Q: The target is a putative MerR family transcriptional regulator from Bacillota: MLVVRISDREPVYAIGIVAEMLEIHPRTLRIYEECGLIRPARTRGNIRLYSQADLELIQRVRYLTQVKGVNLAGVRIILQLEEILGPVITGSHEKQEREQGRGSSGANNNSSGGVK

The starting minibinder is: PSKEEIFREYRRLRRLYSRRFPRAFRVLDDLANYIKEQIAIYGDTEDAQDFLNFMYGVLQRIKEKAKQ

The predicted pose of the binder on its target:
Amino acid sequence: MLVVRISDREPVYAIGIVAEMLEIHPRTLRIYEECGLIRPARTRGNIRLYSQADLELIQRVRYLTQVKGVNLAGVRIILQLEEILGPVITGSHEKQEREQGRGSSGANNNSSGGVK
Amino acid sequence: PSKEEIFREYRRLRRLYSRRFPRAFRVLDDLANYIKEQIAIYGDTEDAQDFLNFMYGVLQRIKEKAKQ
């Protein structure tokens, strides 16, 4: 049985696919890039390609902005610290399901609002 | 811990470890200033408390790394 694996860092998804998969507008993805929150790879033709790790980062940004109400400057600070130090818990045992997964520090309370 | 305790711990760890963890403290200084500004403008909001809790977690992580 042959198993083929793509690295979580392999850039494979075009922006339209990411927008569809995550139900996020492409304009928002471009804003995140312009603010330095994500950095997708570029093809030789200058086309953005996102990895699985990028998708997880995008969802982290969306959670922080939409659920926690953090402005983009605050999000950038949080992401920079987590890059340096690894995932950081808010000081309680709220993150039980996703102990592995890089950059994942979201609590399970992201389902509380559904705020756009 | 209280806001005052968190900032006291931040200043203590900064004094002890900023040269061992220069990148972390460079960003942590930004976080501390951001929190102070938010509290000065808006008071002790839920947003400010979330950032205080996050800063406390970062400080504990630095303390753990310093013990290794």

A: All structures and binding outcomes here are computer predictions, not measurements.

Q: The first candidate makes the swaps A24Y and V27M in binder helix 2. A24 grazes the target's L81, I84 and L85, while V27 rests on its Q80 and L81. What happens?

A: Predicted affinity decreases, so the starting design remains the reference, the best so far. No reliable bound arrangement emerges. Larger side chains may crowd the target helix, though neither swap can be blamed alone.

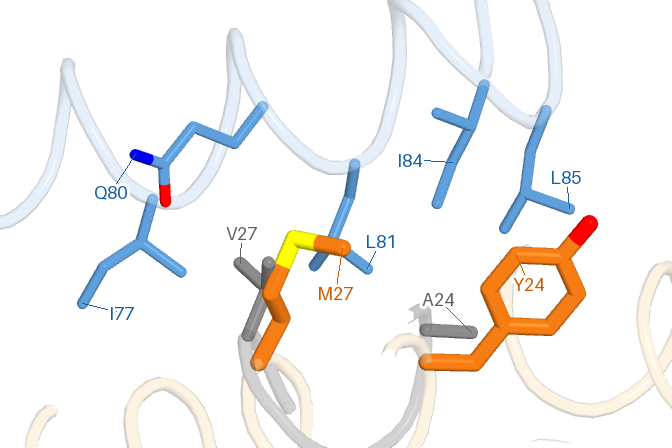
A24Y and V27M near target Q80, L81, I84 and L85, with old side chains gray, new ones orange and target residues blue. Throughout, dashed lines are the polar contacts of just the one model drawn; some don't hold up in repeat predictions, and the text doesn't count them.

Q: What about R23Y with R61W? R23, in helix 2, lies against target I84, and R61, in helix 3, hydrogen-bonds to the target backbone at L85 and P87.

A: The pair is predicted to impair binding, and the binder's placement becomes uncertain. Losing arginine's hydrogen bonds is a plausible cause, but R23Y could also contribute.

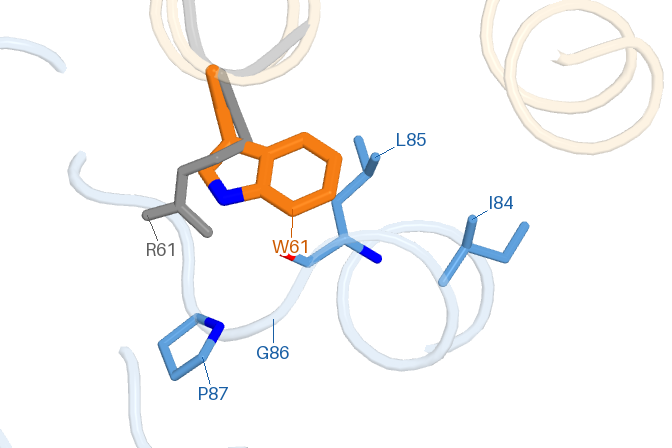
R61W laid onto the reference pose, near target I84, L85, G86 and P87.

Q: In helix 3, D47 skims target K68 and G69, and I62 leans on target L85. How do D47E and I62A fare together?

A: They are predicted to be harmless, and the reference stands. E47 brushes target G69 and N71, A62 only just reaches target L85, and binder R61 gains contact with target V88. A large side chain at 62 seems dispensable.

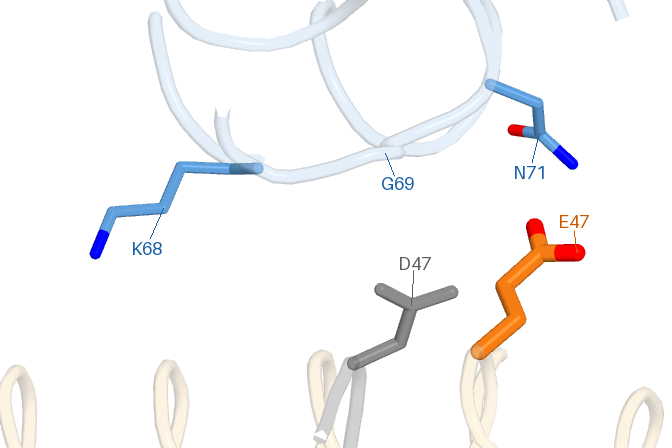
D47E beside target K68, G69 and N71.

Q: Suppose D30F is paired with K65W. D30, in helix 2, sits against target I77, and K65, in helix 3, against target L85.

A: The modelled interface deteriorates. With no dependable structure, contacts cannot explain why, but adding these rings beside hydrophobic target residues is evidently not enough.

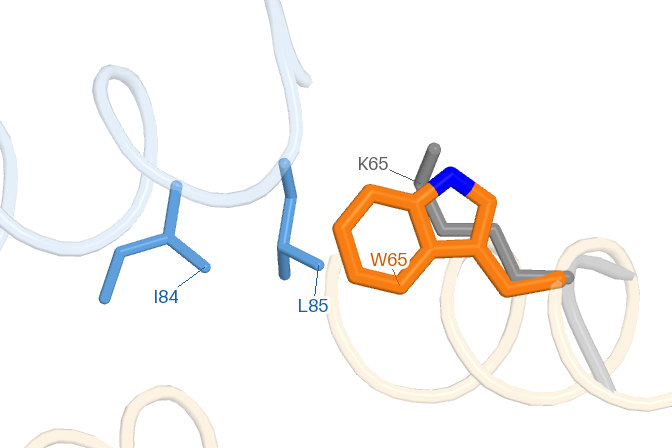
K65W superimposed on the reference pose, beside target I84 and L85.

Q: G57, in helix 3, makes only glancing contact with target V88. What does G57W do?

A: It is predicted to diminish binding, and the complex has no trustworthy geometry. Glycine may allow a close approach that tryptophan's bulk obstructs.

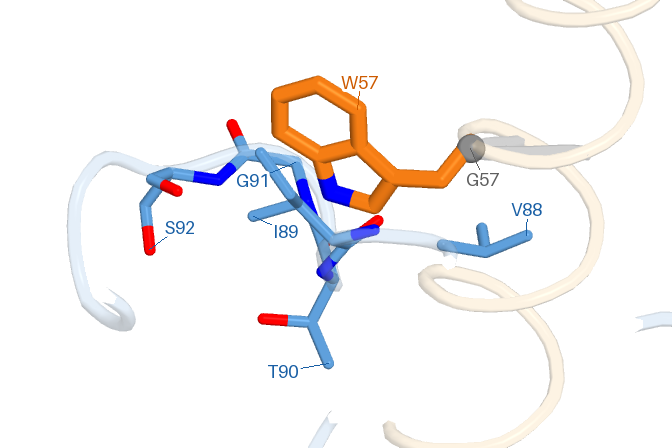
G57W laid onto the reference pose, alongside target V88 through S92.

Q: And I62E by itself, replacing the helix 3 isoleucine that meets target L85?

A: That swap is predicted to be harmful, with no clear placement on the target. Since alanine is tolerated here, the likely problem is a charge beside leucine, more than the loss of isoleucine.

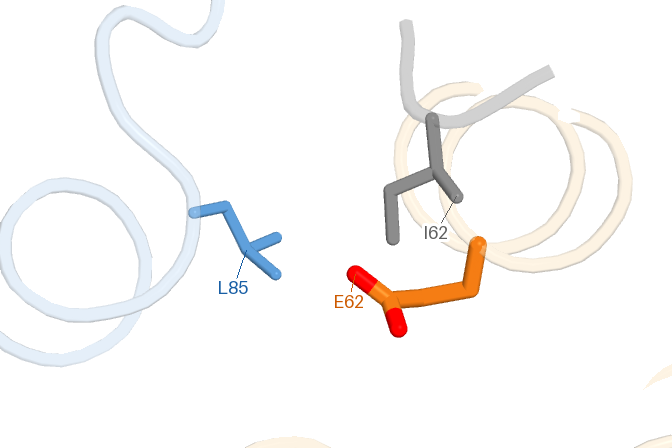
I62E next to target L85.

Q: Another candidate combines I62M, at that same contact with target L85, and D50E. D50, also in helix 3, forms a salt bridge with target K68.

A: Predicted affinity holds about level, and neither swap is kept. M62 maintains the packing against target L85, while E50 merely grazes target K68. The salt bridge appears to contribute little.

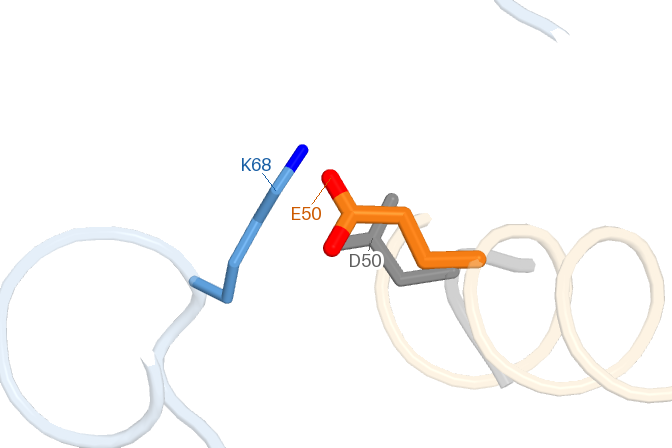
D50E next to target K68.

Q: What if D50F alone replaces that salt bridge partner of target K68?

A: Predicted affinity increases, and this candidate becomes the reference. F50 nestles among the target's K68, V70, I78 and I89. Lysine has a long hydrocarbon stem beneath its charge, so this patch is largely nonpolar, and covering it with a ring probably outweighs an exposed charge pair.

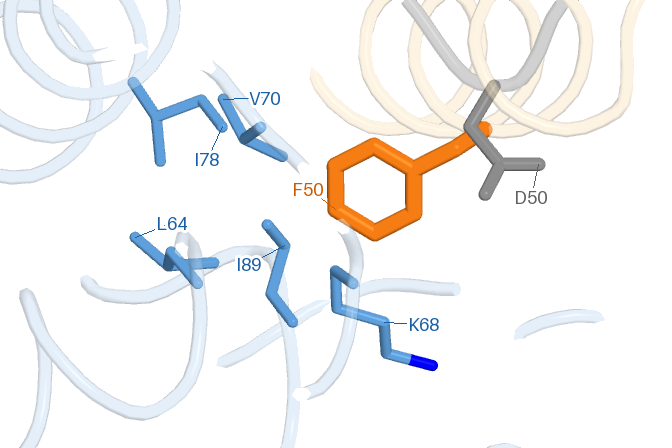
D50F among target L64, K68, V70, I78 and I89.

Q: From there, how about F50I with F54Y? F50 covers the patch just described, and F54, a helical turn along, contacts target I78, L81, V88 and I89.

A: The modelled interface deteriorates sharply, leaving no credible bound structure. Isoleucine may lack the ring's reach, and tyrosine may bury a hydroxyl without a partner, but the two effects cannot be separated.

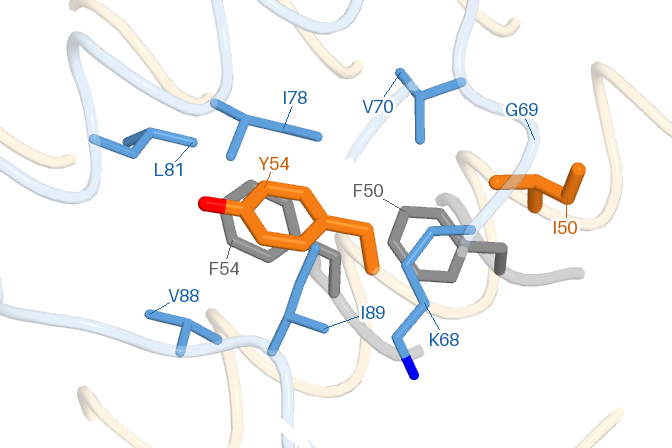
F50I and F54Y near target K68, V70, I78, L81, V88 and I89.

Q: How does F54I alone suit that cluster of target I78, L81, V88 and I89?

A: Predicted binding is essentially unchanged, so the reference keeps F54. I54 holds on to target I78 and V88 as the binder shifts. Target L85 gains contact with binder V58 and loses it with binder A24 and I62. Position 54 apparently does not require a ring.

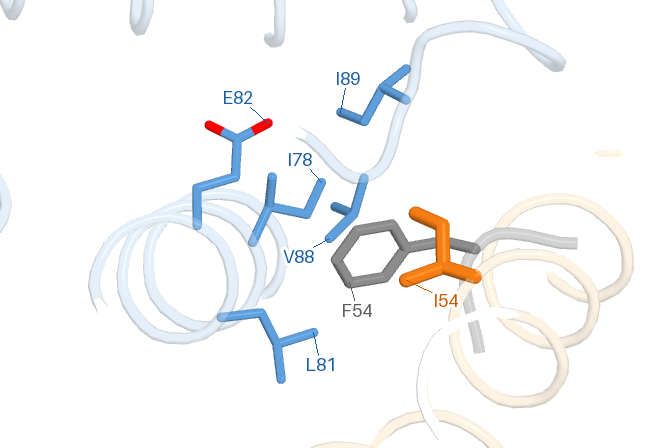
F54I among target I78, L81, E82, V88 and I89.

Q: R61F replaces the helix 3 arginine that hydrogen-bonds to the backbone of target L85 and P87. What follows?

A: It is predicted to impair binding severely. F61 lies against target L85 but cannot make those bonds. Binder L28 picks up target L81, while binder K65 lets go of target L85. Backbone carbonyls exposed at the end of the target helix probably favor a hydrogen-bond donor.

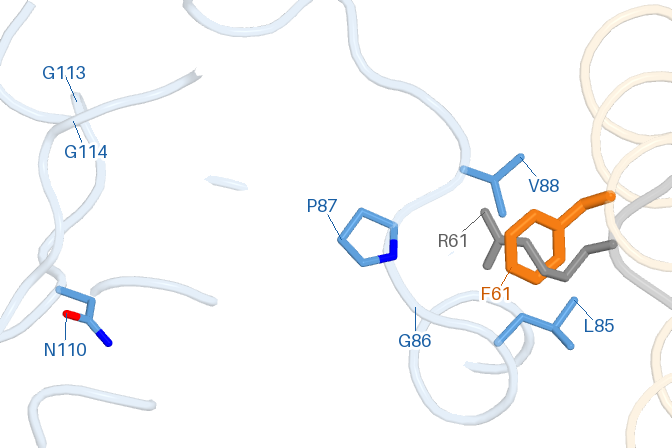
R61F near target L85, G86, P87 and V88.

Q: And R61N, facing the same target backbone at L85 and P87?

A: Predicted affinity decreases. N61 only brushes those residues, and a new hydrogen bond from binder K65 to the backbone of target L85 does not compensate. Asparagine can donate hydrogen bonds, but seems too short to do so here.

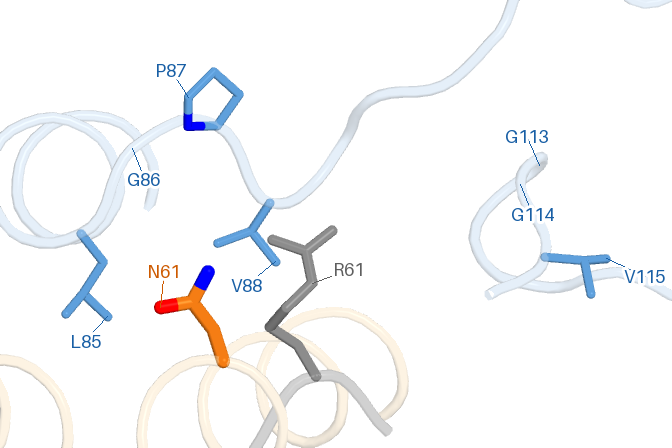
R61N near target L85, G86, P87 and V88.

Q: What does F54E do, where the phenylalanine meets target I78, L81, V88 and I89?

A: It is predicted to be very harmful, and the binder cannot be placed with confidence. Burying a carboxylate among hydrocarbon side chains means stripping away its water, a likely cost that the tolerated isoleucine avoids.

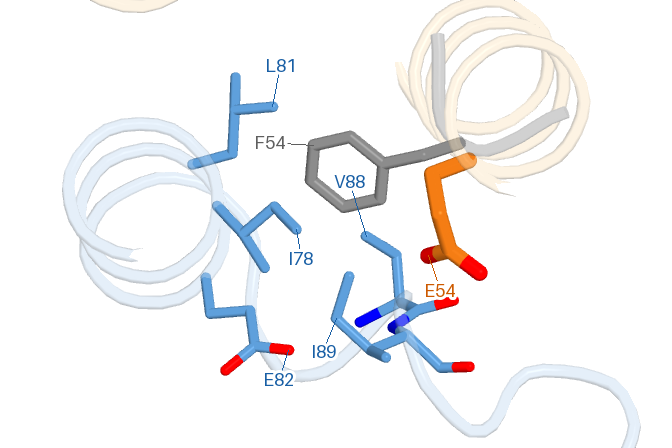
F54E among target I78, L81, E82, V88 and I89.

Q: In the reference, neither D47 nor N53 of helix 3 touches the target consistently. What comes of D47E with N53Q?

A: The pair is predicted to be harmless but is not carried forward. E47 skims target V70 and N71, and Q53 makes no lasting contact. These conservative swaps probably alter too little to matter.

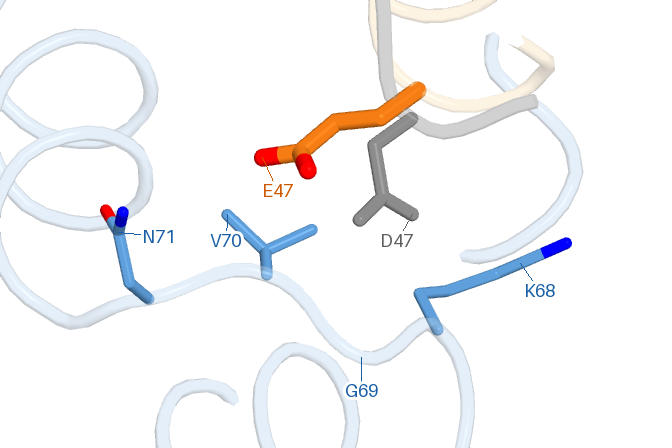
D47E beside target K68, G69, V70 and N71.

Q: How do F50V and F51W fare together? F50 sits among target K68, V70, I78 and I89, and its helix 3 neighbor F51 rests on target V70, G74 and I78.

A: They are predicted to diminish binding greatly. V50 no longer holds any lasting contact, while W51 keeps the partners F51 had. The binder shifts, and its A24 parts from target L85. Valine is probably too short to cover the patch, though the larger ring at 51 may share the blame.

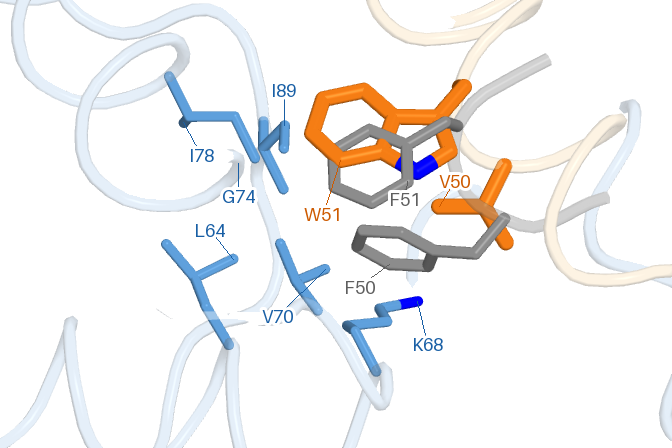
F50V and F51W near target L64, K68, V70, G74, I78 and I89.

Q: And D47E with Q60Y? Like D47, Q60 lies in helix 3 and has no regular partner on the target.

A: Predicted affinity stays about the same, and the reference is retained. E47 lightly meets target G69, V70 and N71, while Y60 remains unengaged, so its ring presumably covers no useful surface.

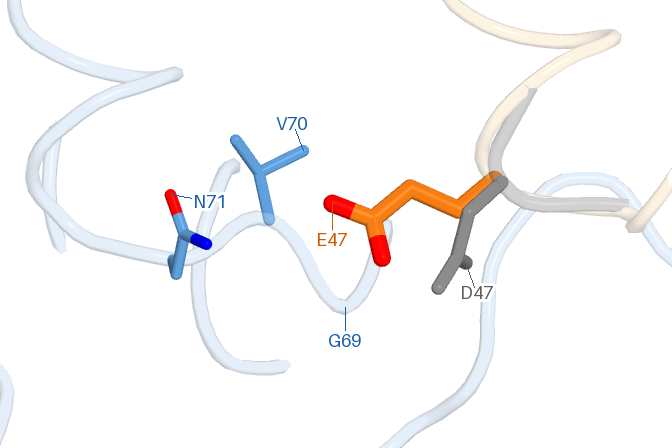
D47E near target G69, V70 and N71, with the reference binder laid onto the new pose.

Q: What about D44E, in the binder loop before helix 3, together with D47A? Neither aspartate has a persistent target contact.

A: The modelled interface improves, and both swaps join D50F in the reference. E44 stays unengaged, and A47 grazes target K68 and G69. Binder Y34 gains packing against target N71, and binder F50 trades target I78 for L64. Removing the charge at 47 may ease the approach to the target loop, but neither swap is isolated.

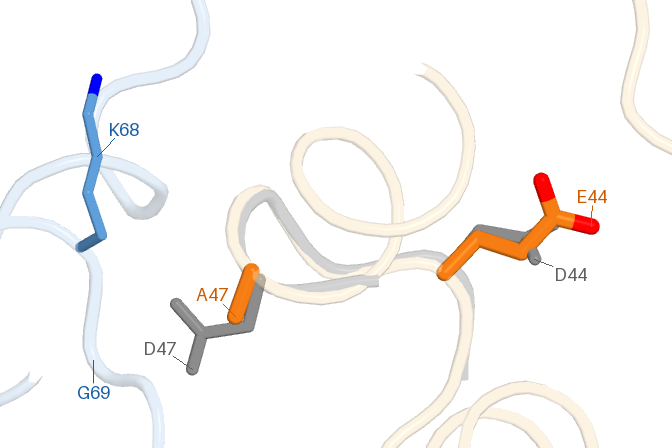
D44E and D47A with target K68 and G69, the earlier binder laid onto the new pose.

Q: Then consider A47Y with F54L. A47 lightly touches target K68 and G69, and F54 now contacts target I78, L81, E82, V88 and I89.

A: Together they are predicted to boost binding, and both are kept. Y47 lies against target V70 and hydrogen-bonds to both the backbone and side chain of target N71, while L54 meets target L81 and V88. As the binder shifts, its Y34 gains a hydrogen bond to the backbone of target G74 and stops packing against target N71. Binder V58 takes over target L85 from binder A24, and binder L31 leaves target L81. Tyrosine's new bonds are a plausible source of the gain, but the smaller leucine may also help the binder settle, so neither swap earns sole credit.

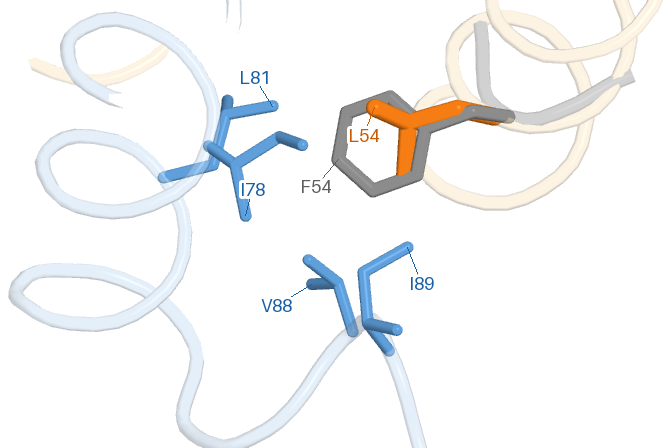
F54L among target I78, L81, V88 and I89, with the earlier binder laid onto the new pose.

Q: Which candidate ranks highest overall?

A: That last one, carrying D44E, D47Y, D50F and F54L relative to the start. It is predicted to bind far better than the starting design, and its interface is modelled with confidence. Its sequence is: PSKEEIFREYRRLRRLYSRRFPRAFRVLDDLANYIKEQIAIYGETEYAQFFLNLMYGVLQRIKEKAKQ

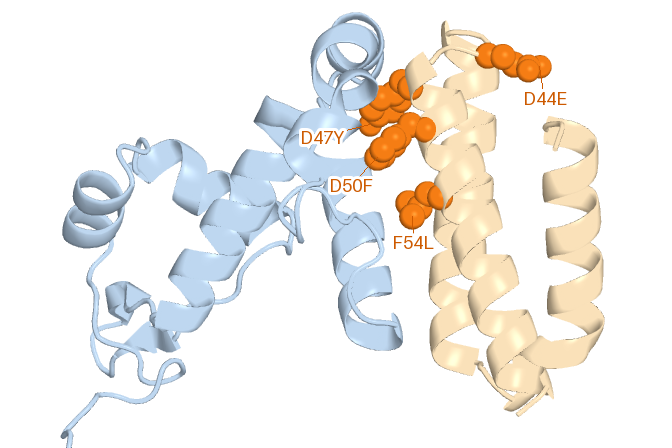
The whole final complex, with the target pale blue, the binder pale orange and the side chains that differ from the start as orange spheres.

Q: So what does this target want from a binder?

A: The predictions favor a nonpolar core with hydrogen bonds at each end. On binder helix 3, F50 covers target V70 and I89, F51 covers target V70, G74 and I78, and L54 and V58 between them meet target L81, L85 and V88. Phenylalanine does best of the residues tried at 50, while 54 accepts phenylalanine, isoleucine or leucine. From helix 2, R23, V27 and L31 line the target helix from I77 to I84.

At one end, binder tyrosines 34 and 47 bond to target N71. At the other, binder position 61 appears to need a long donor, arginine, to reach the target backbone at L85 and P87.

The predictions disfavor glutamate at binder positions 54 and 62, a ring or a short amide at 61, and tryptophan at 57. Branched aliphatic residues at 50, tryptophan at 51, tyrosine at 54 and bulky replacements at 23, 24, 27, 30 and 65 also call for caution, though each appears only in a paired swap.